The binder covered an exposed strand edge on a TonB-dependent receptor-like protein from Pontibacter, together with the hydrophobic patch beside it. Every structure and outcome below came from computation, with nothing measured in a laboratory.

Target sequence: MKRLIFSLILAGCSLQAFAQQELIHPKEQQKQGMVPLPQPYIQINGQQIAQPSLALIKADNIESIDVLKDENATGKFGDKAKGGAILIKAKYTAEFSTMQDIYTLYRIPAAQQTLKVVINNKLVKDTNLILANLEQIEKVEVKKQDITAPVRWSLNDEEEFLHIIPKPQTKQ

Starting minibinder, 81 residues: EEEEEVEEEEEEEEELKEALKLLKKDFTAEALKKNLENAILYFYERFLPNSPFVSSLRVTLLKDGKIKYRIRGKKKKKKKQ

The predicted pose of the binder on its target:
């Protein structure tokens, strides 16, 4: 075990001097700005979705999940995937509903369709990216911001939000 | 000459084998069915930061309720410049 393998390893050490110089150059410029919490790019069947929508997706509809890092993600999706990419393939039989379909099904008055949307206590930045399996929605309700929560979505304590509450996926 | 080059999905490099063990331990068919969102967050909060040498992975849910895992390592053997 220690014979020819050690010889090959020692020969590799000469090449590491060049790699060491390369590693120092590109990584030294990365000052510690803010530590990013990069959001991944997420899609189902090629359609981008908001991360909070995952709580409204029935697990039985998922066929596969691909996770891509770094240049594998940015090479395909550009800067929006600098936090990585999560590519979900759903079964052919899966049926997905948009936010507009949710407004219609739950008879949401037009005045309430301008409210910001919260799914499972997570604010959705772009409601056009909401995708759901309707059977995963337990209820939809309008509520004021919880002023006792450690994180606020609005400086207006009286602001109302449209909450989409998912069904628990365990047992039943 | 026992350290052979591991090149693909059935990675035999020690680092990929450790990453695969962690993935199989925490990301199961039961975890996925229990809460899809939490299972996806596992990839981002636990798996990705602790697996710097992984470039991609695929998780496939088989019809019998089992999960198939495929993991790939980063291509660090070829210098680019």
């Amino acid at each position: 075990m220690k014979r020819l393998i050690f010889s090959l390893i020692l020969a590799g050490c000469s090449l590491q001097a060049f790699a060491q110089q390369e590693l120092i150059h590109p990584k030294e410029q990365q000052k510690q700005g803010m530590v990013p919490l990069p959001q991944p790019y997420i899609q189902i069947n090629g359609q981008q979705i908001a991360q909070p929508s995952l709580a409204l997706i029935k697990a039985d509809n998922i066929e596969s999940i691909d996770v891509l890092k770094d240049e594998n993600a940015t090479g395909k999706f550009g800067d929006k995937a600098k936090g990585g990419a999560i590519l979900i393939k759903a079964k052919y039989t899966a049926e997905f509903s948009t936010m507009q379909d949710i407004y219609t099904l739950y008879r949401i008055p037009a005045a309430q369709q301008t409210l910001k949307v919260v799914i499972n206590n997570k604010l959705v930045k772009d409601t056009n990216l909401i995708l759901a399996n309707l059977e995963q929605i337990e209820k939809v309700e309008v509520k004021k911001q919880d002023i006792t929560a450690p994180v606020r979505w609005s400086l207006n304590d009286e602001e109302e939000f449209l909450h989409i509450i998912p069904k628990p996926q365990t047992k039943q | 000459e026992e350290e052979e080059e591991v090149e693909e999905e059935e990675e035999e490099e020690e680092e990929l084998k450790e990453a695969l063990k962690l993935l199989k331990k925490d990301f199961t068919a039961e975890a996925l069915k229990k809460n899809l969102e939490n299972a996806i967050l596992y990839f981002y909060e636990r798996f990705l930061p602790n697996s710097p040498f992984v470039s991609s992975l695929r998780v496939t849910l088989l019809k019998d309720g089992k999960i198939k895992y495929r993991i790939r390592g980063k291509k660090k053997k070829k210098k680019k410049q």

The binder's first strand paired with the target's edge through backbone hydrogen bonds, from S55, L57, V59 and L61 to target K69, V67, I65 and E63, respectively. Its third helix lay across the patch. Each mutant was made from, and compared with, the best design so far. All swaps were in the binder, and target residues are marked as such.

The first mutant was L36E+Y44F+L57W. L36 had rested on target I57 and I62, Y44 had hydrogen-bonded to the backbone of target G83, and L57 had lain against target V67. The mutant ranked lower and was dropped. E36 only grazed the target and F44 lost the hydrogen bond, while W57 kept the leucine's contacts. A charge beside hydrophobic residues or the missing hydroxyl could have been responsible.

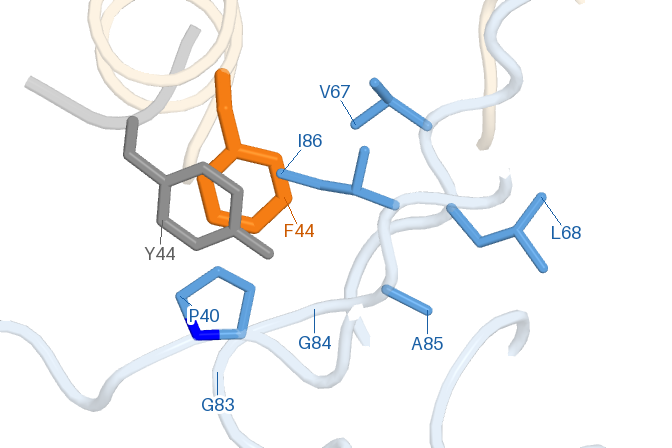
Y44F near target P40, V67, G83 and I86, with the old side chain gray, the new one orange and target residues blue. In every panel, a dashed line is a polar contact in that particular model; the text counts only contacts that most of the models share.

In K34R+L36P+L57V, the lysine had brushed target Q169 and T170, L36 had covered target I57 and I62, and L57 had met target V67. Computed binding went up, and all three swaps were carried forward. R34 remained peripheral, P36 sat against target A59, V57 kept the backbone pairing, and L41 gained contact with target L54. Proline often suits the start of a helix and may have seated this one better, though no swap was tested alone.

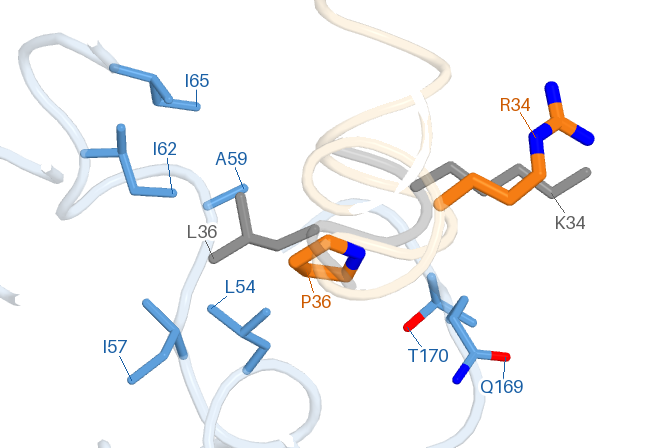
L36P and K34R with target I57, A59, I62, Q169 and T170.

K33M+R58K replaced a lysine lightly touching target A59, D60, Q169 and T170, and an arginine salt-bridged to target D66. The ranking hardly moved, and neither swap was kept. M33 leaned on target A59, while K58 stayed against target D66 without the salt bridge, suggesting that the bridge was dispensable.

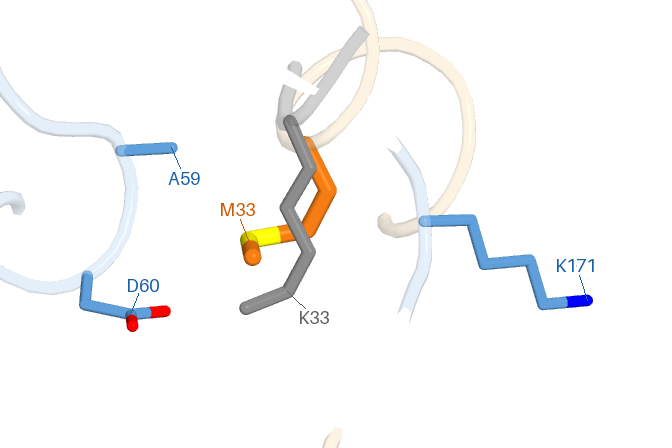
K33M beside target A59, D60 and K171.

E8V+R46K+V54L altered two residues with no lasting target contact, plus V54, which skimmed target K69. The calculation disfavored it, and it was set aside. V8 made no steady contact, K46 grazed target K31, and L54 still skimmed target K69. The binder shifted and S55 lost its hydrogen bond to target N72, but the contacts did not reveal which swap was responsible.

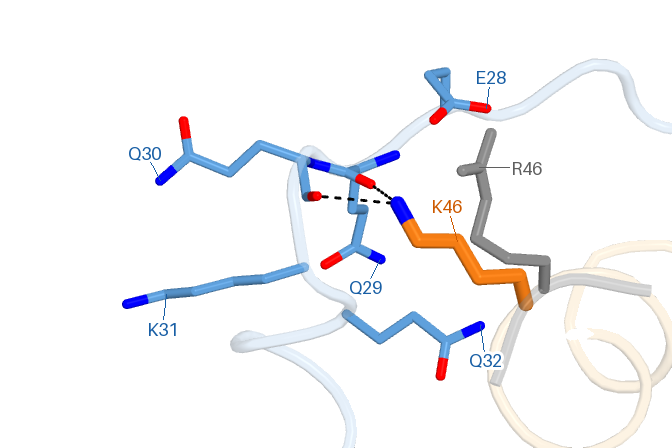
R46K near target E28 through Q32, with the old binder laid onto the new pose.

Before R34Y+P52D+R58L, R34 had made glancing contact with target Q169 and T170, as had P52 with target K69, while R58 paired with target D66. Computed binding fell sharply, and the mutant was discarded. Y34 settled on target T170, D52 stayed marginal, and L58 lay against target D66. Placing a nonpolar side chain on that carboxylate may have been costly, as may losing the loop's rigid proline.

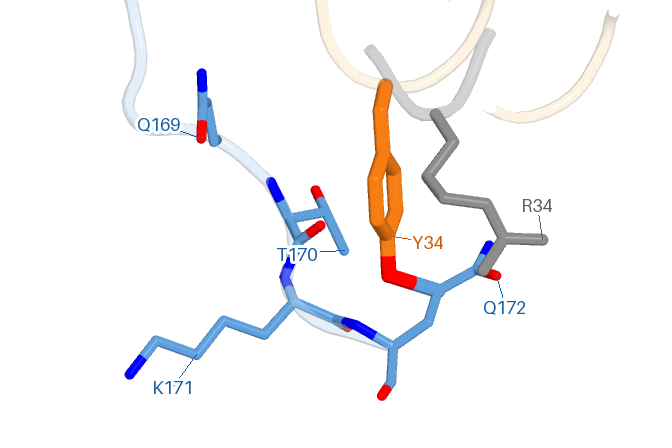
R34Y alongside target Q169 through Q172.

L41V+F43Y changed the third helix, where L41 had touched target Q51 and L54, and F43 had touched target V67. It ranked far worse and was not retained. The binder repositioned, with Y43 still on target V67 and V41 reaching only target Q51. The shorter, branched valine may have supported the helix poorly, although an effect of the new hydroxyl could not be excluded.

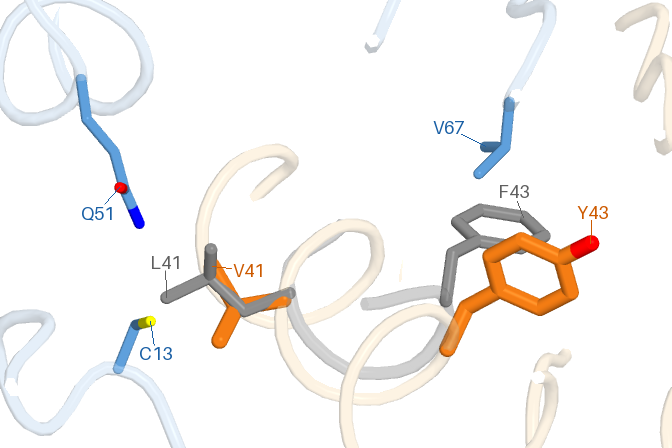
L41V and F43Y with target Q51 and V67, the old binder overlaid on the new pose.

F27I+I40E exchanged a loop residue just within reach of target I65 and a helix residue nestled among target L54, I65 and I86. The pair was strongly disfavored by the calculation and dropped. The binder could not be placed reliably, leaving its contacts unknown. A carboxylate directed into the hydrophobic patch was a plausible cause.

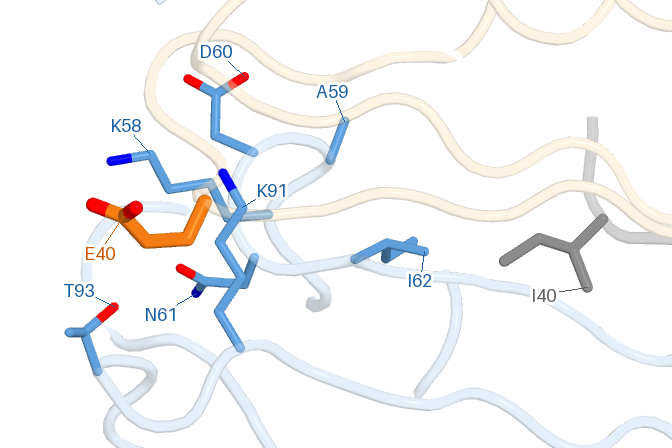
I40E with target K58 through I62, the mutant laid onto the earlier design's pose.

In I40V+V57I+R58Y, the original residues had contacted the same patch, the backbone of target V67 and the side chain of target D66, respectively. This mutant ranked far lower and was discarded. V40 no longer reached target I65, I57 added side-chain contact with target V67, and Y58 covered target S64 and D66 without a salt bridge. An underfilled patch or a bulky ring against the aspartate might explain the decline.

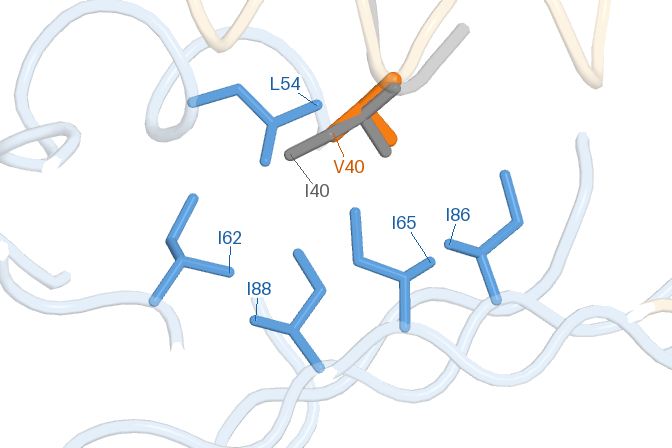
I40V among target L54, I62, I65, I86 and I88.

E37M+I40E replaced a glutamate salt-bridged to target K122 and the isoleucine on target L54, I65 and I86. The swaps were predicted to impair binding severely and were not kept. M37 still touched target L54, A55 and K122 but could form no ion pair. E40 hydrogen-bonded to target Q51 and left target L54 and I65, while L41 lost its contacts. The new charge apparently sought a polar partner at the expense of hydrophobic packing.

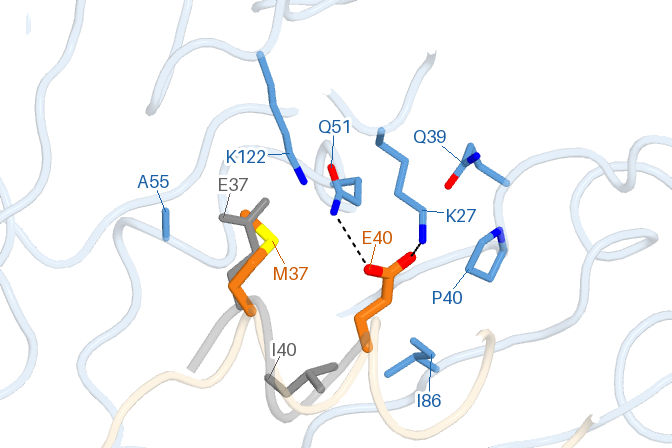
I40E and E37M with target P40, Q51, A55, I86 and K122.

R34K+V57L+V59A restored two starting residues and shortened a third. R34 had brushed target Q169 and T170, V57 had paired with target V67, and V59 had met target I65 through both backbone and side chain. Computed binding dropped steeply, leaving the best design so far unchanged. No dependable placement emerged. Since K34 and L57 had been compatible with the starting interface, suspicion fell on alanine, which offers less surface and forms strands less readily than valine.

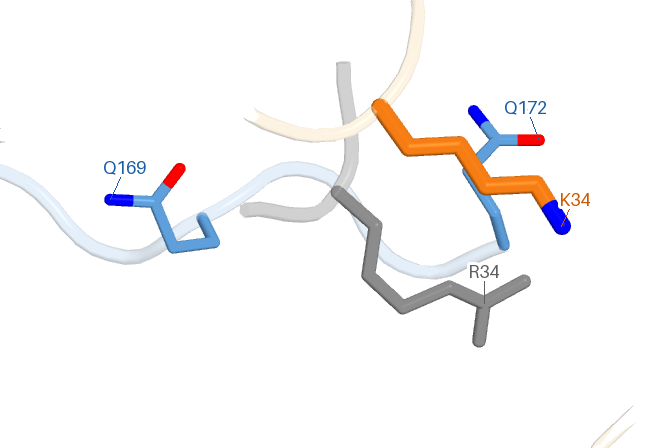
R34K near target Q169 and Q172.

R58N+T60Y changed strand residues that had lain against target D66 and S64, respectively. It ranked about level and was not adopted. N58 traded the salt bridge for a hydrogen bond to target D66, and Y60 stayed on target S64. Together with the earlier lysine, this suggested that a polar partner for the aspartate was sufficient.

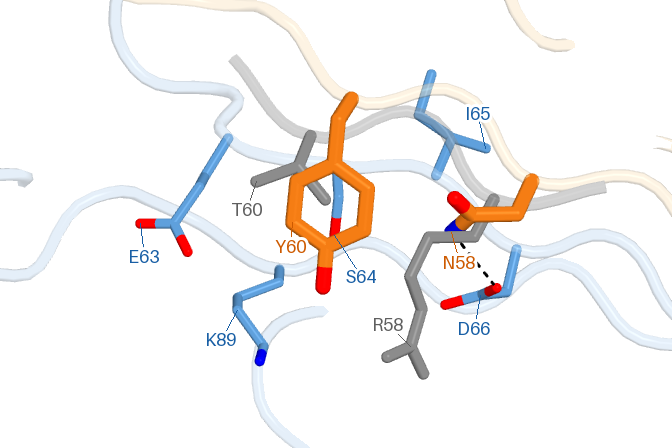
R58N and T60Y with target E63 through D66 and K89.

I40E+V57A involved the isoleucine on the hydrophobic patch and the valine paired with target V67. The calculation heavily disfavored it, and it was dropped. A57 preserved the backbone pairing, but the binder moved, E40 bonded to target Q51 and missed target I65, and L41 disengaged. Every mutant carrying I40E had fared poorly, which implicated the charge even though it was never tested alone.

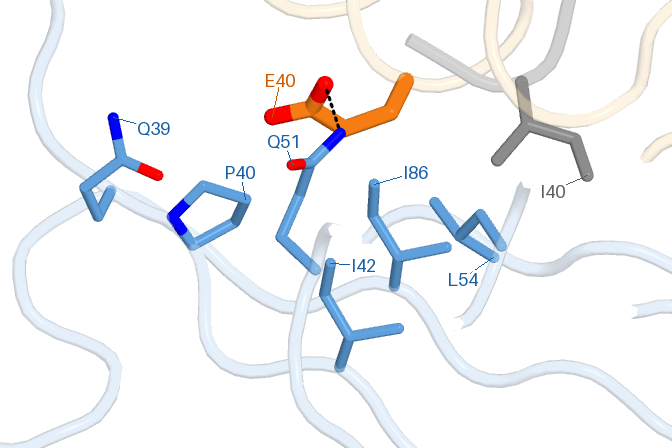
I40E near target Q51, L54 and I86, with the old binder superimposed on the new pose.

In L48N+V59I, the leucine had spanned target V67 and K69, and the valine had rested on target I65. The mutant ranked much worse and was set aside. N48 retained only faint contact with target K69. I59 kept its backbone hydrogen bond but lost its packing, and T60 came away from target S64. Reduced hydrophobic cover or a poorer strand fit could each have contributed.

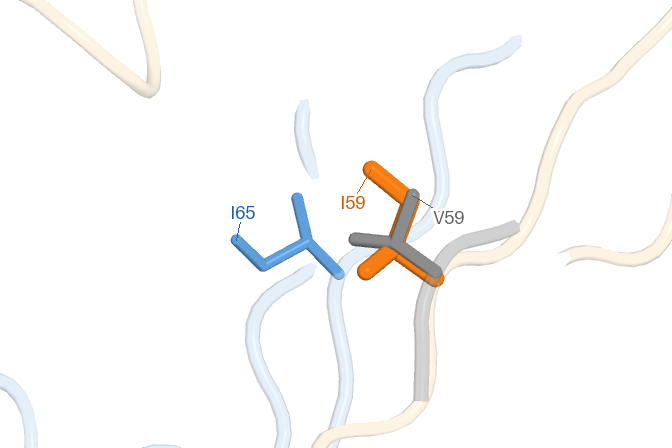
V59I beside target I65.

L32A+L41F replaced one leucine on target I62 and another on target Q51 and L54. Computed binding went down greatly, so both leucines stayed. In the shifted complex, A32 merely grazed target A59, F41 missed target L54, and E37 lost target A55. Phenylalanine had thus lost the same contact as valine at position 41, hinting that leucine's shape mattered, although the shortened residue 32 offered another explanation.

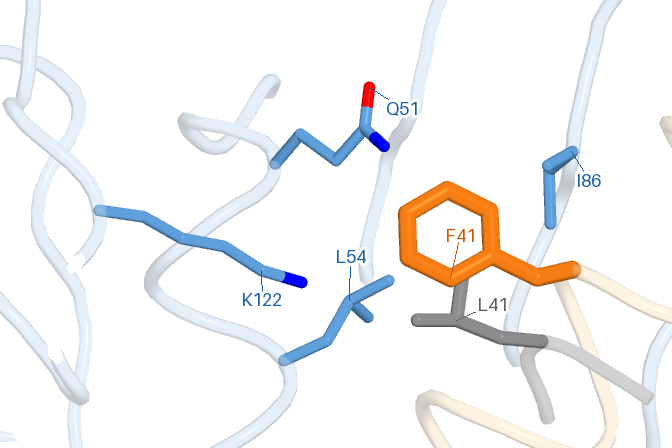
L41F with target Q51, L54, I86 and K122.

P36M+L48E+K74Q altered the proline on target A59, the leucine on target V67 and K69, and a lysine near target K69 that was salt-bridged to target D70. It ranked far lower and was not kept. The binder shifted, and although M36 reached target I57 and I62, E48 left target V67 and approached target D70, while Q74 lost the salt bridge. Repulsion between the carboxylates and lost hydrophobic contact may have outweighed any added packing.

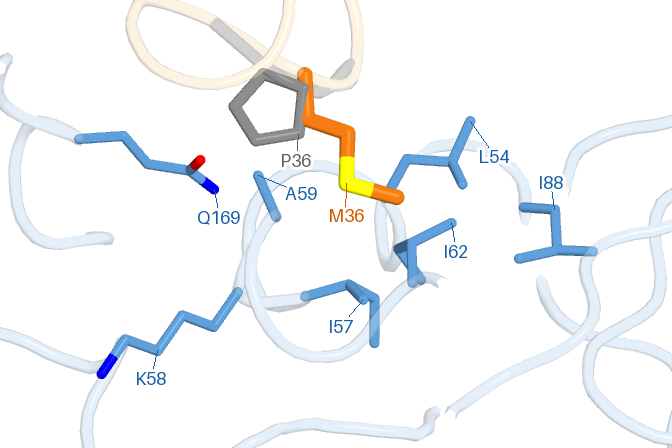
P36M near target I57, A59 and I62.

P49K+V54L changed a helix proline with no persistent target contact and a loop valine at the fringe of target K69. The pair was predicted to improve binding and was carried forward. Neither new side chain gained a contact, but F47 now lay on target V67 and K69 and made a backbone hydrogen bond to the latter, partly taking over from L48. Removing the proline may have let the helix end rearrange. V54L had also appeared in a lower-ranked mutant, but neither swap was isolated.

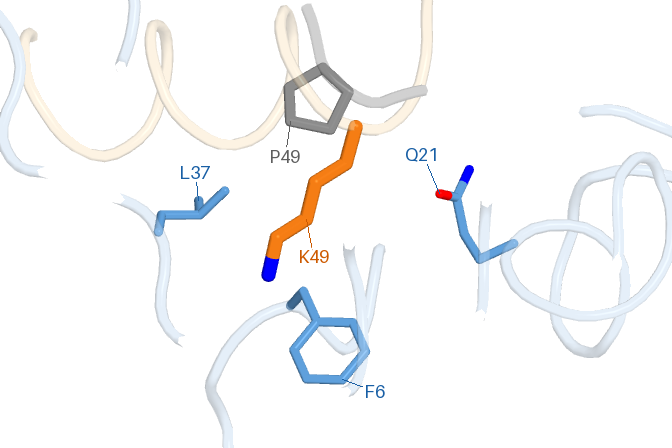
P49K with target F6, Q21 and L37, the old binder laid onto the new pose.

The best design overall carried K34R+L36P+P49K+V54L+L57V. It ranked far above the start, and its interface was predicted with confidence.

Final sequence: EEEEEVEEEEEEEEELKEALKLLKKDFTAEALKRNPENAILYFYERFLKNSPFLSSVRVTLLKDGKIKYRIRGKKKKKKKQ

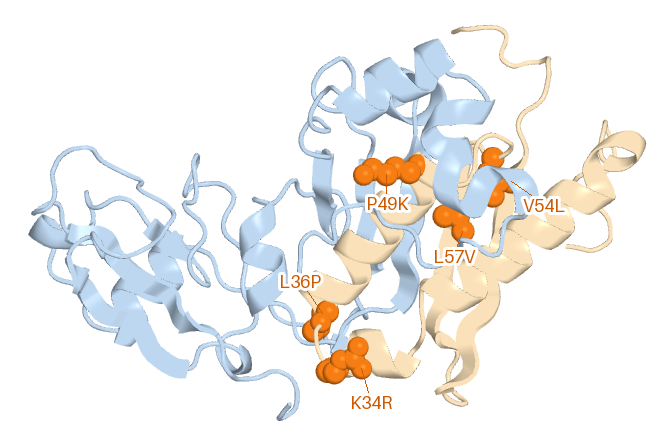
The whole final complex, with the target pale blue, the binder pale orange and side chains that differ from the start as orange spheres.

The predictions favored a binder that paired a strand with target E63 through K69 and laid a hydrophobic helix face beside it. Because swaps came in groups, the preferences at single positions remained inferences. On the helix, the favored arrangement had I40 filling the patch of target L54, I65 and I86, L41 reaching target L54, and F43, F47 and L48 covering target V67 and K69. Y44 supplied hydrogen bonds to the target backbone, and E37 an ion pair with target K122. Proline appeared to suit position 36, at the helix start, more than position 49, at its end.

On the strand, the predictions favored valines at 57 and 59 and accepted arginine, lysine or asparagine at 58, opposite target D66. They disfavored mutants with an acidic residue at 36, 40 or 48, asparagine at 48, a smaller side chain at 32 or 40, a change of size at 41 or 59, or leucine or tyrosine at 58.